The target was the poly(3-hydroxyalkanoate) polymerase subunit PhaE from Rhodospirillales.

Target sequence: MADLTLDVWQFVRLMVSMEDTLKSHGGGRGSAVKALYDKWEDLWVDLDAQLVDLGKHDMDAFADLMMEQEVVLEEVTKADRRVVAEQLEKVLRQIKARLLKLDDPQEVEDLSFERDELTLTIKSLKRD

Starting design, a 63-residue minibinder: QKFNLKSVKALFRYERRKLKRDAGEAEEEEEEFTEEEEEEFEETLRALKRMYRERRGRRRRRR

The two are predicted to dock like this:
Amino acid sequence: MADLTLDVWQFVRLMVSMEDTLKSHGGGRGSAVKALYDKWEDLWVDLDAQLVDLGKHDMDAFADLMMEQEVVLEEVTKADRRVVAEQLEKVLRQIKARLLKLDDPQEVEDLSFERDELTLTIKSLKRD
Amino acid sequence: QKFNLKSVKALFRYERRKLKRDAGEAEEEEEEFTEEEEEEFEETLRALKRMYRERRGRRRRRR
Repeated sequence: MADLTLDVWQFVRLMVSMEDTLKSHGGGRGSAVKALYDKWEDLWVDLDAQLVDLGKHDMDAFADLMMEQEVVLEEVTKADRRVVAEQLEKVLRQIKARLLKLDDPQEVEDLSFERDELTLTIKSLKRD
Repeated sequence: QKFNLKSVKALFRYERRKLKRDAGEAEEEEEEFTEEEEEEFEETLRALKRMYRERRGRRRRRR
């Protein structure tokens, strides 16, 4: 068991992906996903409220939170890391699909950066 | 400058729906948004990604 550190952007991607999985599967396949979602739901709710509040007052602070801050998730097992990796792999696949359809070079560059960052995070999750 | 959002969760659910559609993974029962919501989400996502790009050039060396 160890701590898992994600940047806020990736944590948001993860939680939305888990919500989507739980909605789609009715809880069967999602029992491991549900356990992690429930474990982190309070953090997710608090973070959303903080982001909404920052967005109303200071977009720079909002962006700094999303991009420069990290979330430390405690007591994460190897099995938990596998579940997280699987969720993030879904996101990565979808980002790659969108990259094939984008025309704007700036949008391609932006999304390519996220693709690369997510790839590194997934590799890290699968090692140890 | 500010975002007039009720939920960041909703913003990212909206973007996830678009990503799934682009990947051919759209589901039969998808969350619907009003045209006003979609316009606001698109504007917000564009602004957020621009700000991300600006910060990326200054901070990404930590990774």

All structures and binding changes described here were computed, and none was measured in the lab.

## Mutant 1

We began with R13→M, D22→Q, R53→K and R55→Y. In the binder's first helix, R13 only grazed the target, while D22 paired with target R98. In the second helix, R53 formed a salt bridge with target D110, and R55 with target D60 and D64. With these replacements in place, the binder was predicted to fall far short of the starting design. No reliable pose emerged, so no single replacement could be blamed.

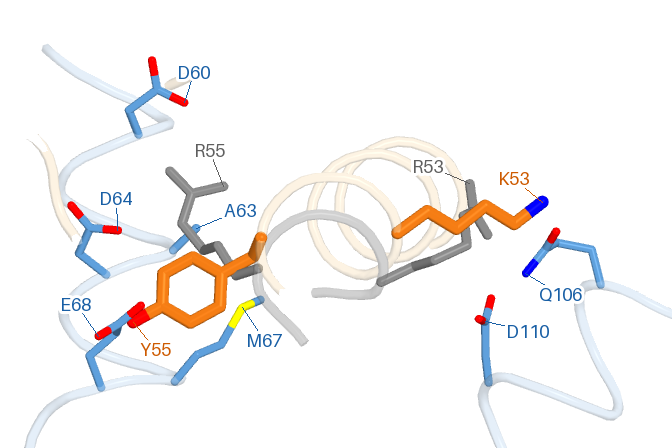
R55→Y and R53→K are laid onto the earlier pose near target D60, D64 and D110, with old side chains gray, new ones orange and target residues blue. Each close-up shows one of several predicted models, with close polar atoms joined by dashes; the text follows the consensus of the predictions, so the two can differ.

## Mutant 2

Next came K20→R, E25→G, E27→K and Y52→L. Binder K20 paired with target D20, loop residues E25 and E27 hydrogen-bonded to target Q94 and S24, and Y52 lay against target M67 and F113. This mutant was expected to bind less avidly than the working design, still the starting sequence. The new arginine kept the salt bridge, but both loop positions let go, and leucine reached target A63 and M67 without F113. Either loss might have mattered.

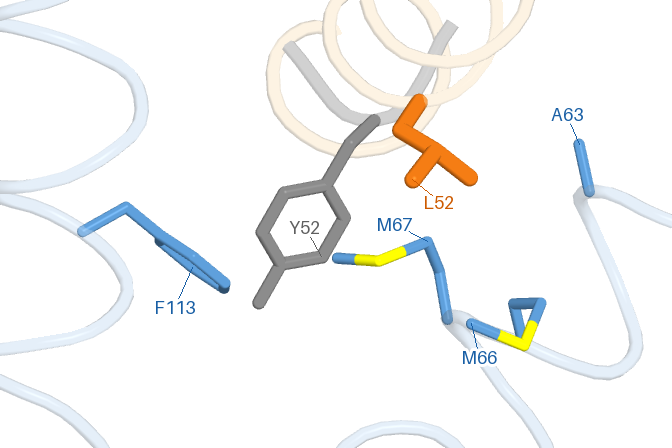
Y52→L is shown with target A63, M66, M67 and F113.

## Mutant 3

R56→I replaced a second-helix arginine that rested on target F113. Binding was evaluated computationally, and the replacement neither helped nor hurt, so R56 stayed. Isoleucine touched both M67 and F113 on the target, suggesting that nonpolar contact could substitute for the arginine here.

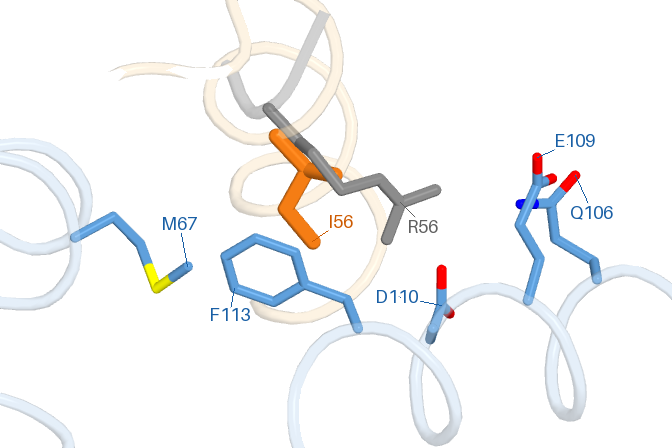
R56→I is shown with target M67, D110 and F113.

## Mutant 4

Y52→I changed only the binder tyrosine lying against target M67 and F113. In the prediction, this variant seemed to bind less strongly than the working design. Isoleucine kept M67 but, like leucine earlier, missed F113. The position probably needed an aromatic ring's reach to span both residues.

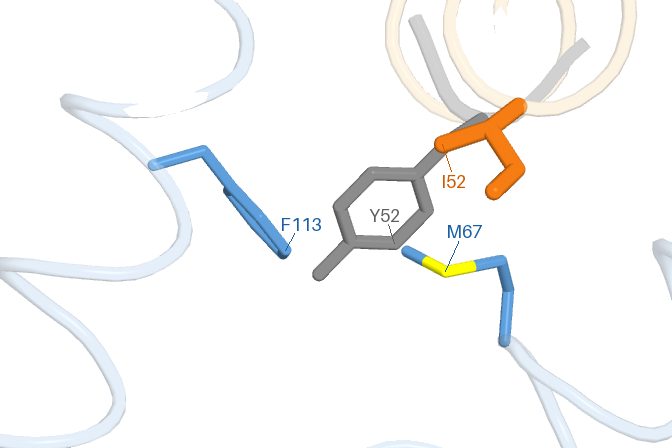
Y52→I is shown with target M67 and F113.

## Mutant 5

This mutant combined F3→W, L19→P, Y52→I and R59→K. Near the binder's N-terminus, F3 lay against target G55, M59 and F62. Binder L19 touched target Q94, I95 and R98, Y52 met M67 and F113, and R59 paired with target E68. As a result of these replacements, much of the predicted affinity was lost. The model found no dependable pose. Proline may have disrupted the first helix, though Y52→I had already been unfavorable alone.

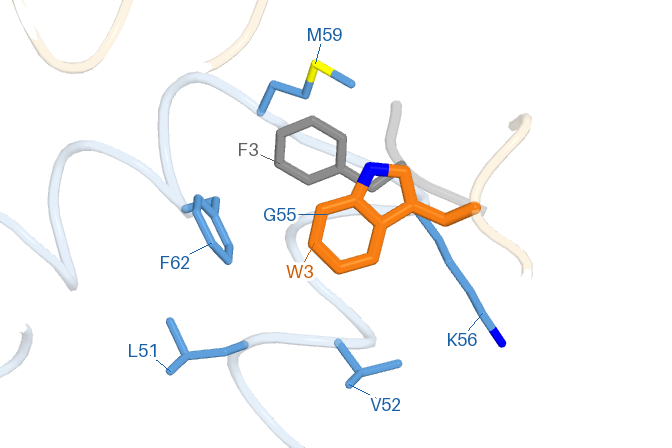
F3→W is shown with target L51, G55, M59 and F62.

## Mutant 6

K9→Q replaced a first-helix lysine that touched target W44 and made a backbone hydrogen bond to target D48. With glutamine in place, the modelled binder appeared to underperform the working design. Those contacts survived, so they did not explain the drop. Perhaps a positive charge was useful near the target's acidic E19 and D48.

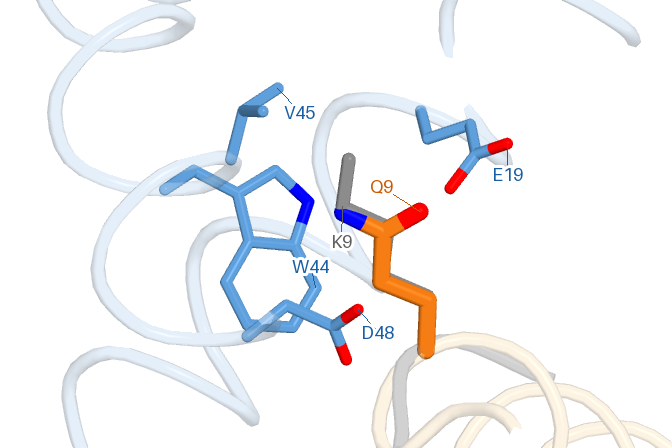
K9→Q is shown with target E19, W44, V45 and D48.

## Mutant 7

R55→Y now came alone. The binder's arginine had formed salt bridges with target D60 and D64 and touched A63. This mutant was predicted to bind more avidly, and it became the working design. Tyrosine gave up the salt bridges and settled against target A63, M67 and E68. Covering that partly nonpolar patch was plausibly worth more than ion pairs exposed to water. Evidently R55→Y by itself did not account for mutant 1.

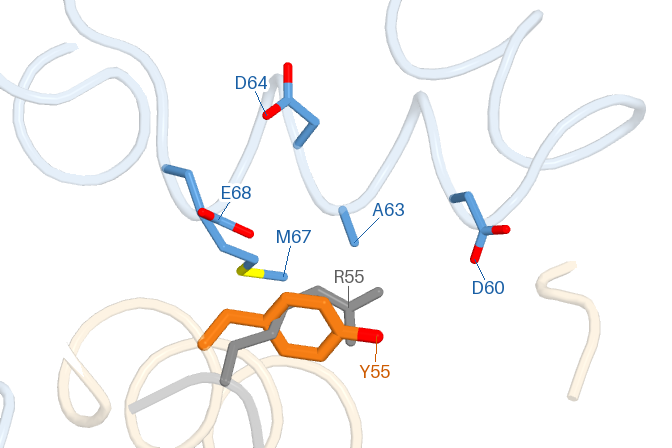
R55→Y is shown with target D60, A63, D64, M67 and E68.

## Mutant 8

K20→R changed the first-helix lysine paired with target D20. The computed evaluation showed neither help nor harm to binding, and lysine was retained. Arginine made the same salt bridge, so either positive side chain seemed adequate.

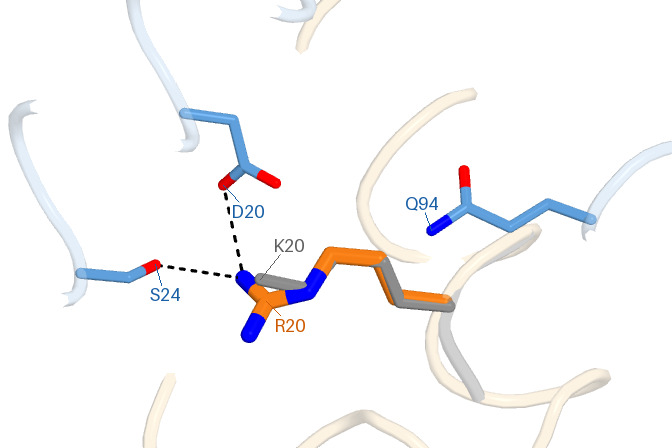
K20→R is shown with target D20, S24 and Q94.

## Mutant 9

R16→M replaced a first-helix arginine that touched target V16, hydrogen-bonded to S17 and Q94, and paired with D20. The variant seemed, by prediction, to bind about as strongly as the working design, which kept R16. Methionine lost the polar bonds but lay along target V16, S17 and D20. A long side chain's packing may have made up for them.

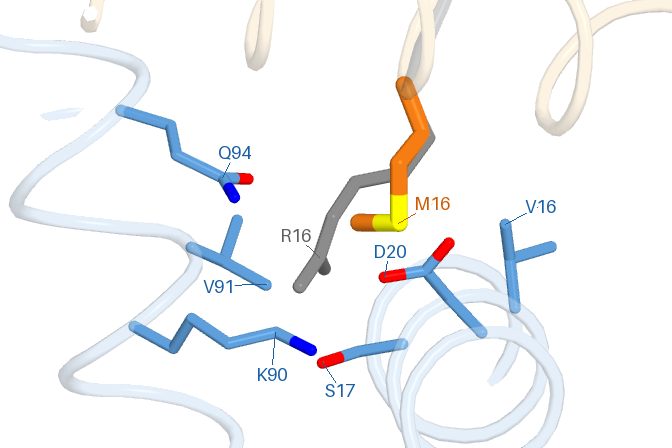
R16→M is shown with target V16, S17, D20 and Q94.

## Mutant 10

Here the replacements were N4→H, K9→R, D22→A and E27→D. Binder loop residues N4 and E27 had no stable contacts in the working design. K9 touched target W44, V45 and D48, and D22 paired with target R98. As a result of this combination, predicted affinity was gained, and all four were carried forward.

R9 added a salt bridge to target E19. A22 gave up the salt bridge to R98 but rested on target A97 and R98, keeping a backbone hydrogen bond to K101. H4 stayed clear of the target, and D27 sat near the like-charged target D20. The new salt bridge fitted the hint from K9→Q, but no replacement was isolated to earn the credit.

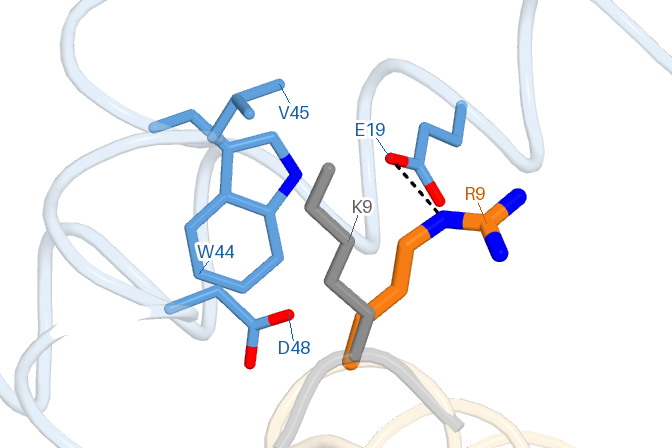
K9→R is shown with target E19, W44, V45 and D48.

## Mutant 11

E15→W replaced the first-helix glutamate paired with target R13. With tryptophan in place, the binder was predicted to underperform the working design by a wide margin. The ring lay against target W9 and R13, but the salt bridge was gone, as was the one between binder R16 and target D20. Bulk was apparently a poor substitute for negative charge here.

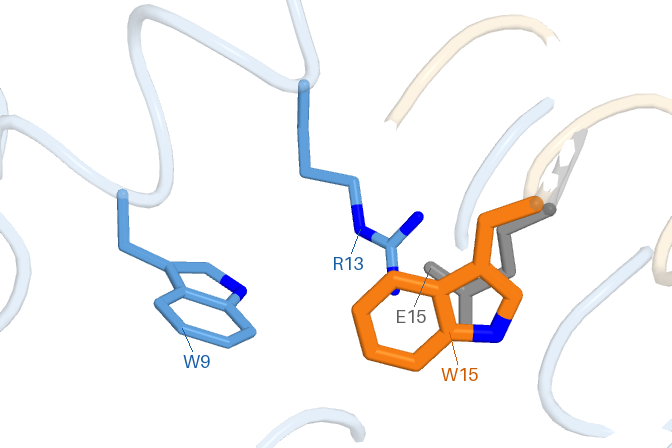
E15→W is shown with target W9 and R13.

## Mutant 12

E29→D shortened a binder loop residue with no lasting target contact. This mutant was expected to bind about as well as the working design and was not adopted. Aspartate only brushed target K23, probably too lightly to matter.

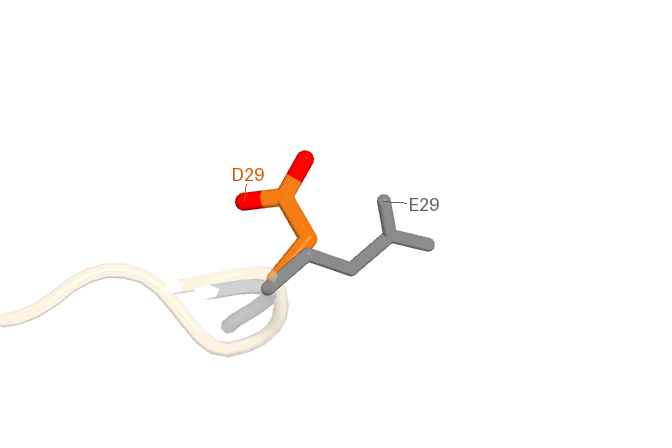
E29→D is shown with no target residue close enough to draw.

## Mutant 13

This mutant carried V8→F, L19→I, R46→E and R53→W. In the binder's first helix, V8 touched target L51, and L19 touched Q94, I95 and R98. In the second, R46 lay against target E107, and R53 paired with E109 and D110. Binding was evaluated in the model, and the combination hurt it badly. No credible pose remained. Removing positive charges beside an acidic patch and enlarging V8 were both possible causes.

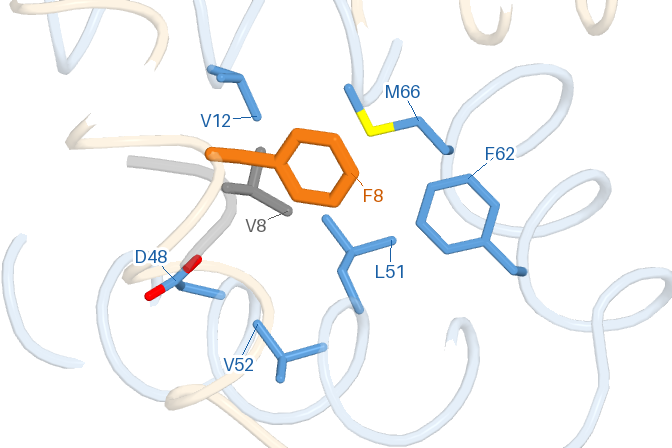
V8→F is laid onto the earlier pose near target V12, L51, V52 and F62.

## Mutant 14

A23→I enlarged a first-helix alanine that sat against target Q94. This variant seemed, in the prediction, to bind far less strongly than the working design. Isoleucine reached target Q94 and A97, but the pose shifted, and binder F12 lost touch with target W9 and R13. The branched side chain was probably too large for this close approach.

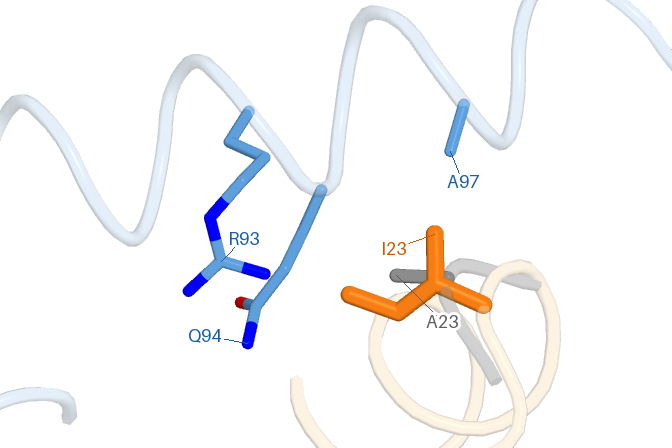
A23→I is shown with target R93, Q94 and A97.

## Mutant 15

Next were F3→W, E15→Y, R16→V and D27→N. Binder F3 lay on target M59 and F62, E15 paired with target R13, R16 bonded to target S17, D20 and Q94, and D27 sat near target D20. As a result of these replacements, predicted affinity fell steeply. With no trustworthy pose, the cause stayed uncertain, although an aromatic residue in place of E15 echoed mutant 11.

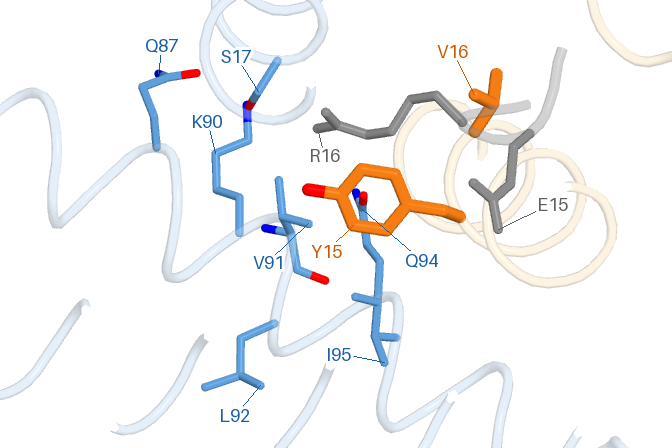
R16→V and E15→Y are laid onto the earlier pose near target S17, V91, Q94 and I95.

## Mutant 16

R9→K, R13→Y, E15→V and K20→M all fell in the binder's first helix. R9 and R13 paired with target E19, E15 with target R13, and K20 with target D20. With these replacements in place, the binder appeared in the model to lag far behind the working design. It could not be placed with any certainty. Disturbing so much charge pairing together was a likely reason.

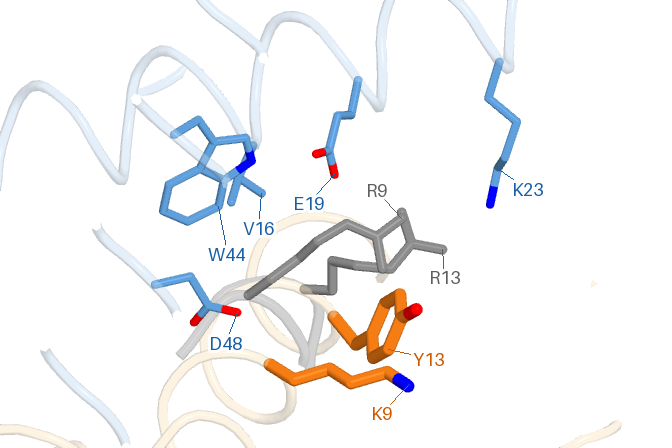
R9→K and R13→Y are laid onto the earlier pose near target E19, K23, W44 and D48.

## What the predictions favored

The best design overall was mutant 10, carrying N4→H, K9→R, D22→A, E27→D and R55→Y. It was predicted to bind better than the start, with a confidently modelled interface.

Final sequence: QKFHLKSVRALFRYERRKLKRAAGEADEEEEEFTEEEEEEFEETLRALKRMYREYRGRRRRRR

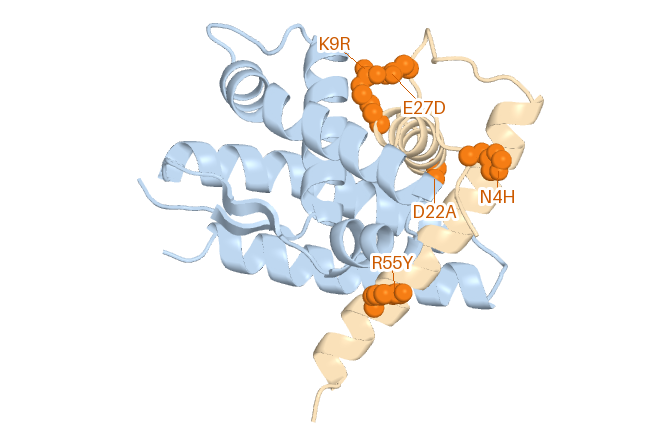
The final complex is shown with the target pale blue, the binder pale orange and the changed side chains as orange spheres.

The predictions favored tyrosines on the binder's second helix, with Y52 spanning target M67 and F113, and Y55 covering target A63 and M67. On the first helix, they favored a negative charge at 15 facing target R13, a positive charge at 9 near target E19 and D48, and a small residue at 23. Binder F3, V8, F12, L19 and L48 supplied nonpolar contacts, and R53 met the target's acidic E109 and D110, though none was tested alone.

There was room for arginine at binder position 20, methionine at 16, isoleucine at 56 and aspartate at 29. The predictions argued against shorter aliphatic residues at 52, neutral glutamine at 9, and added bulk at 15 or 23.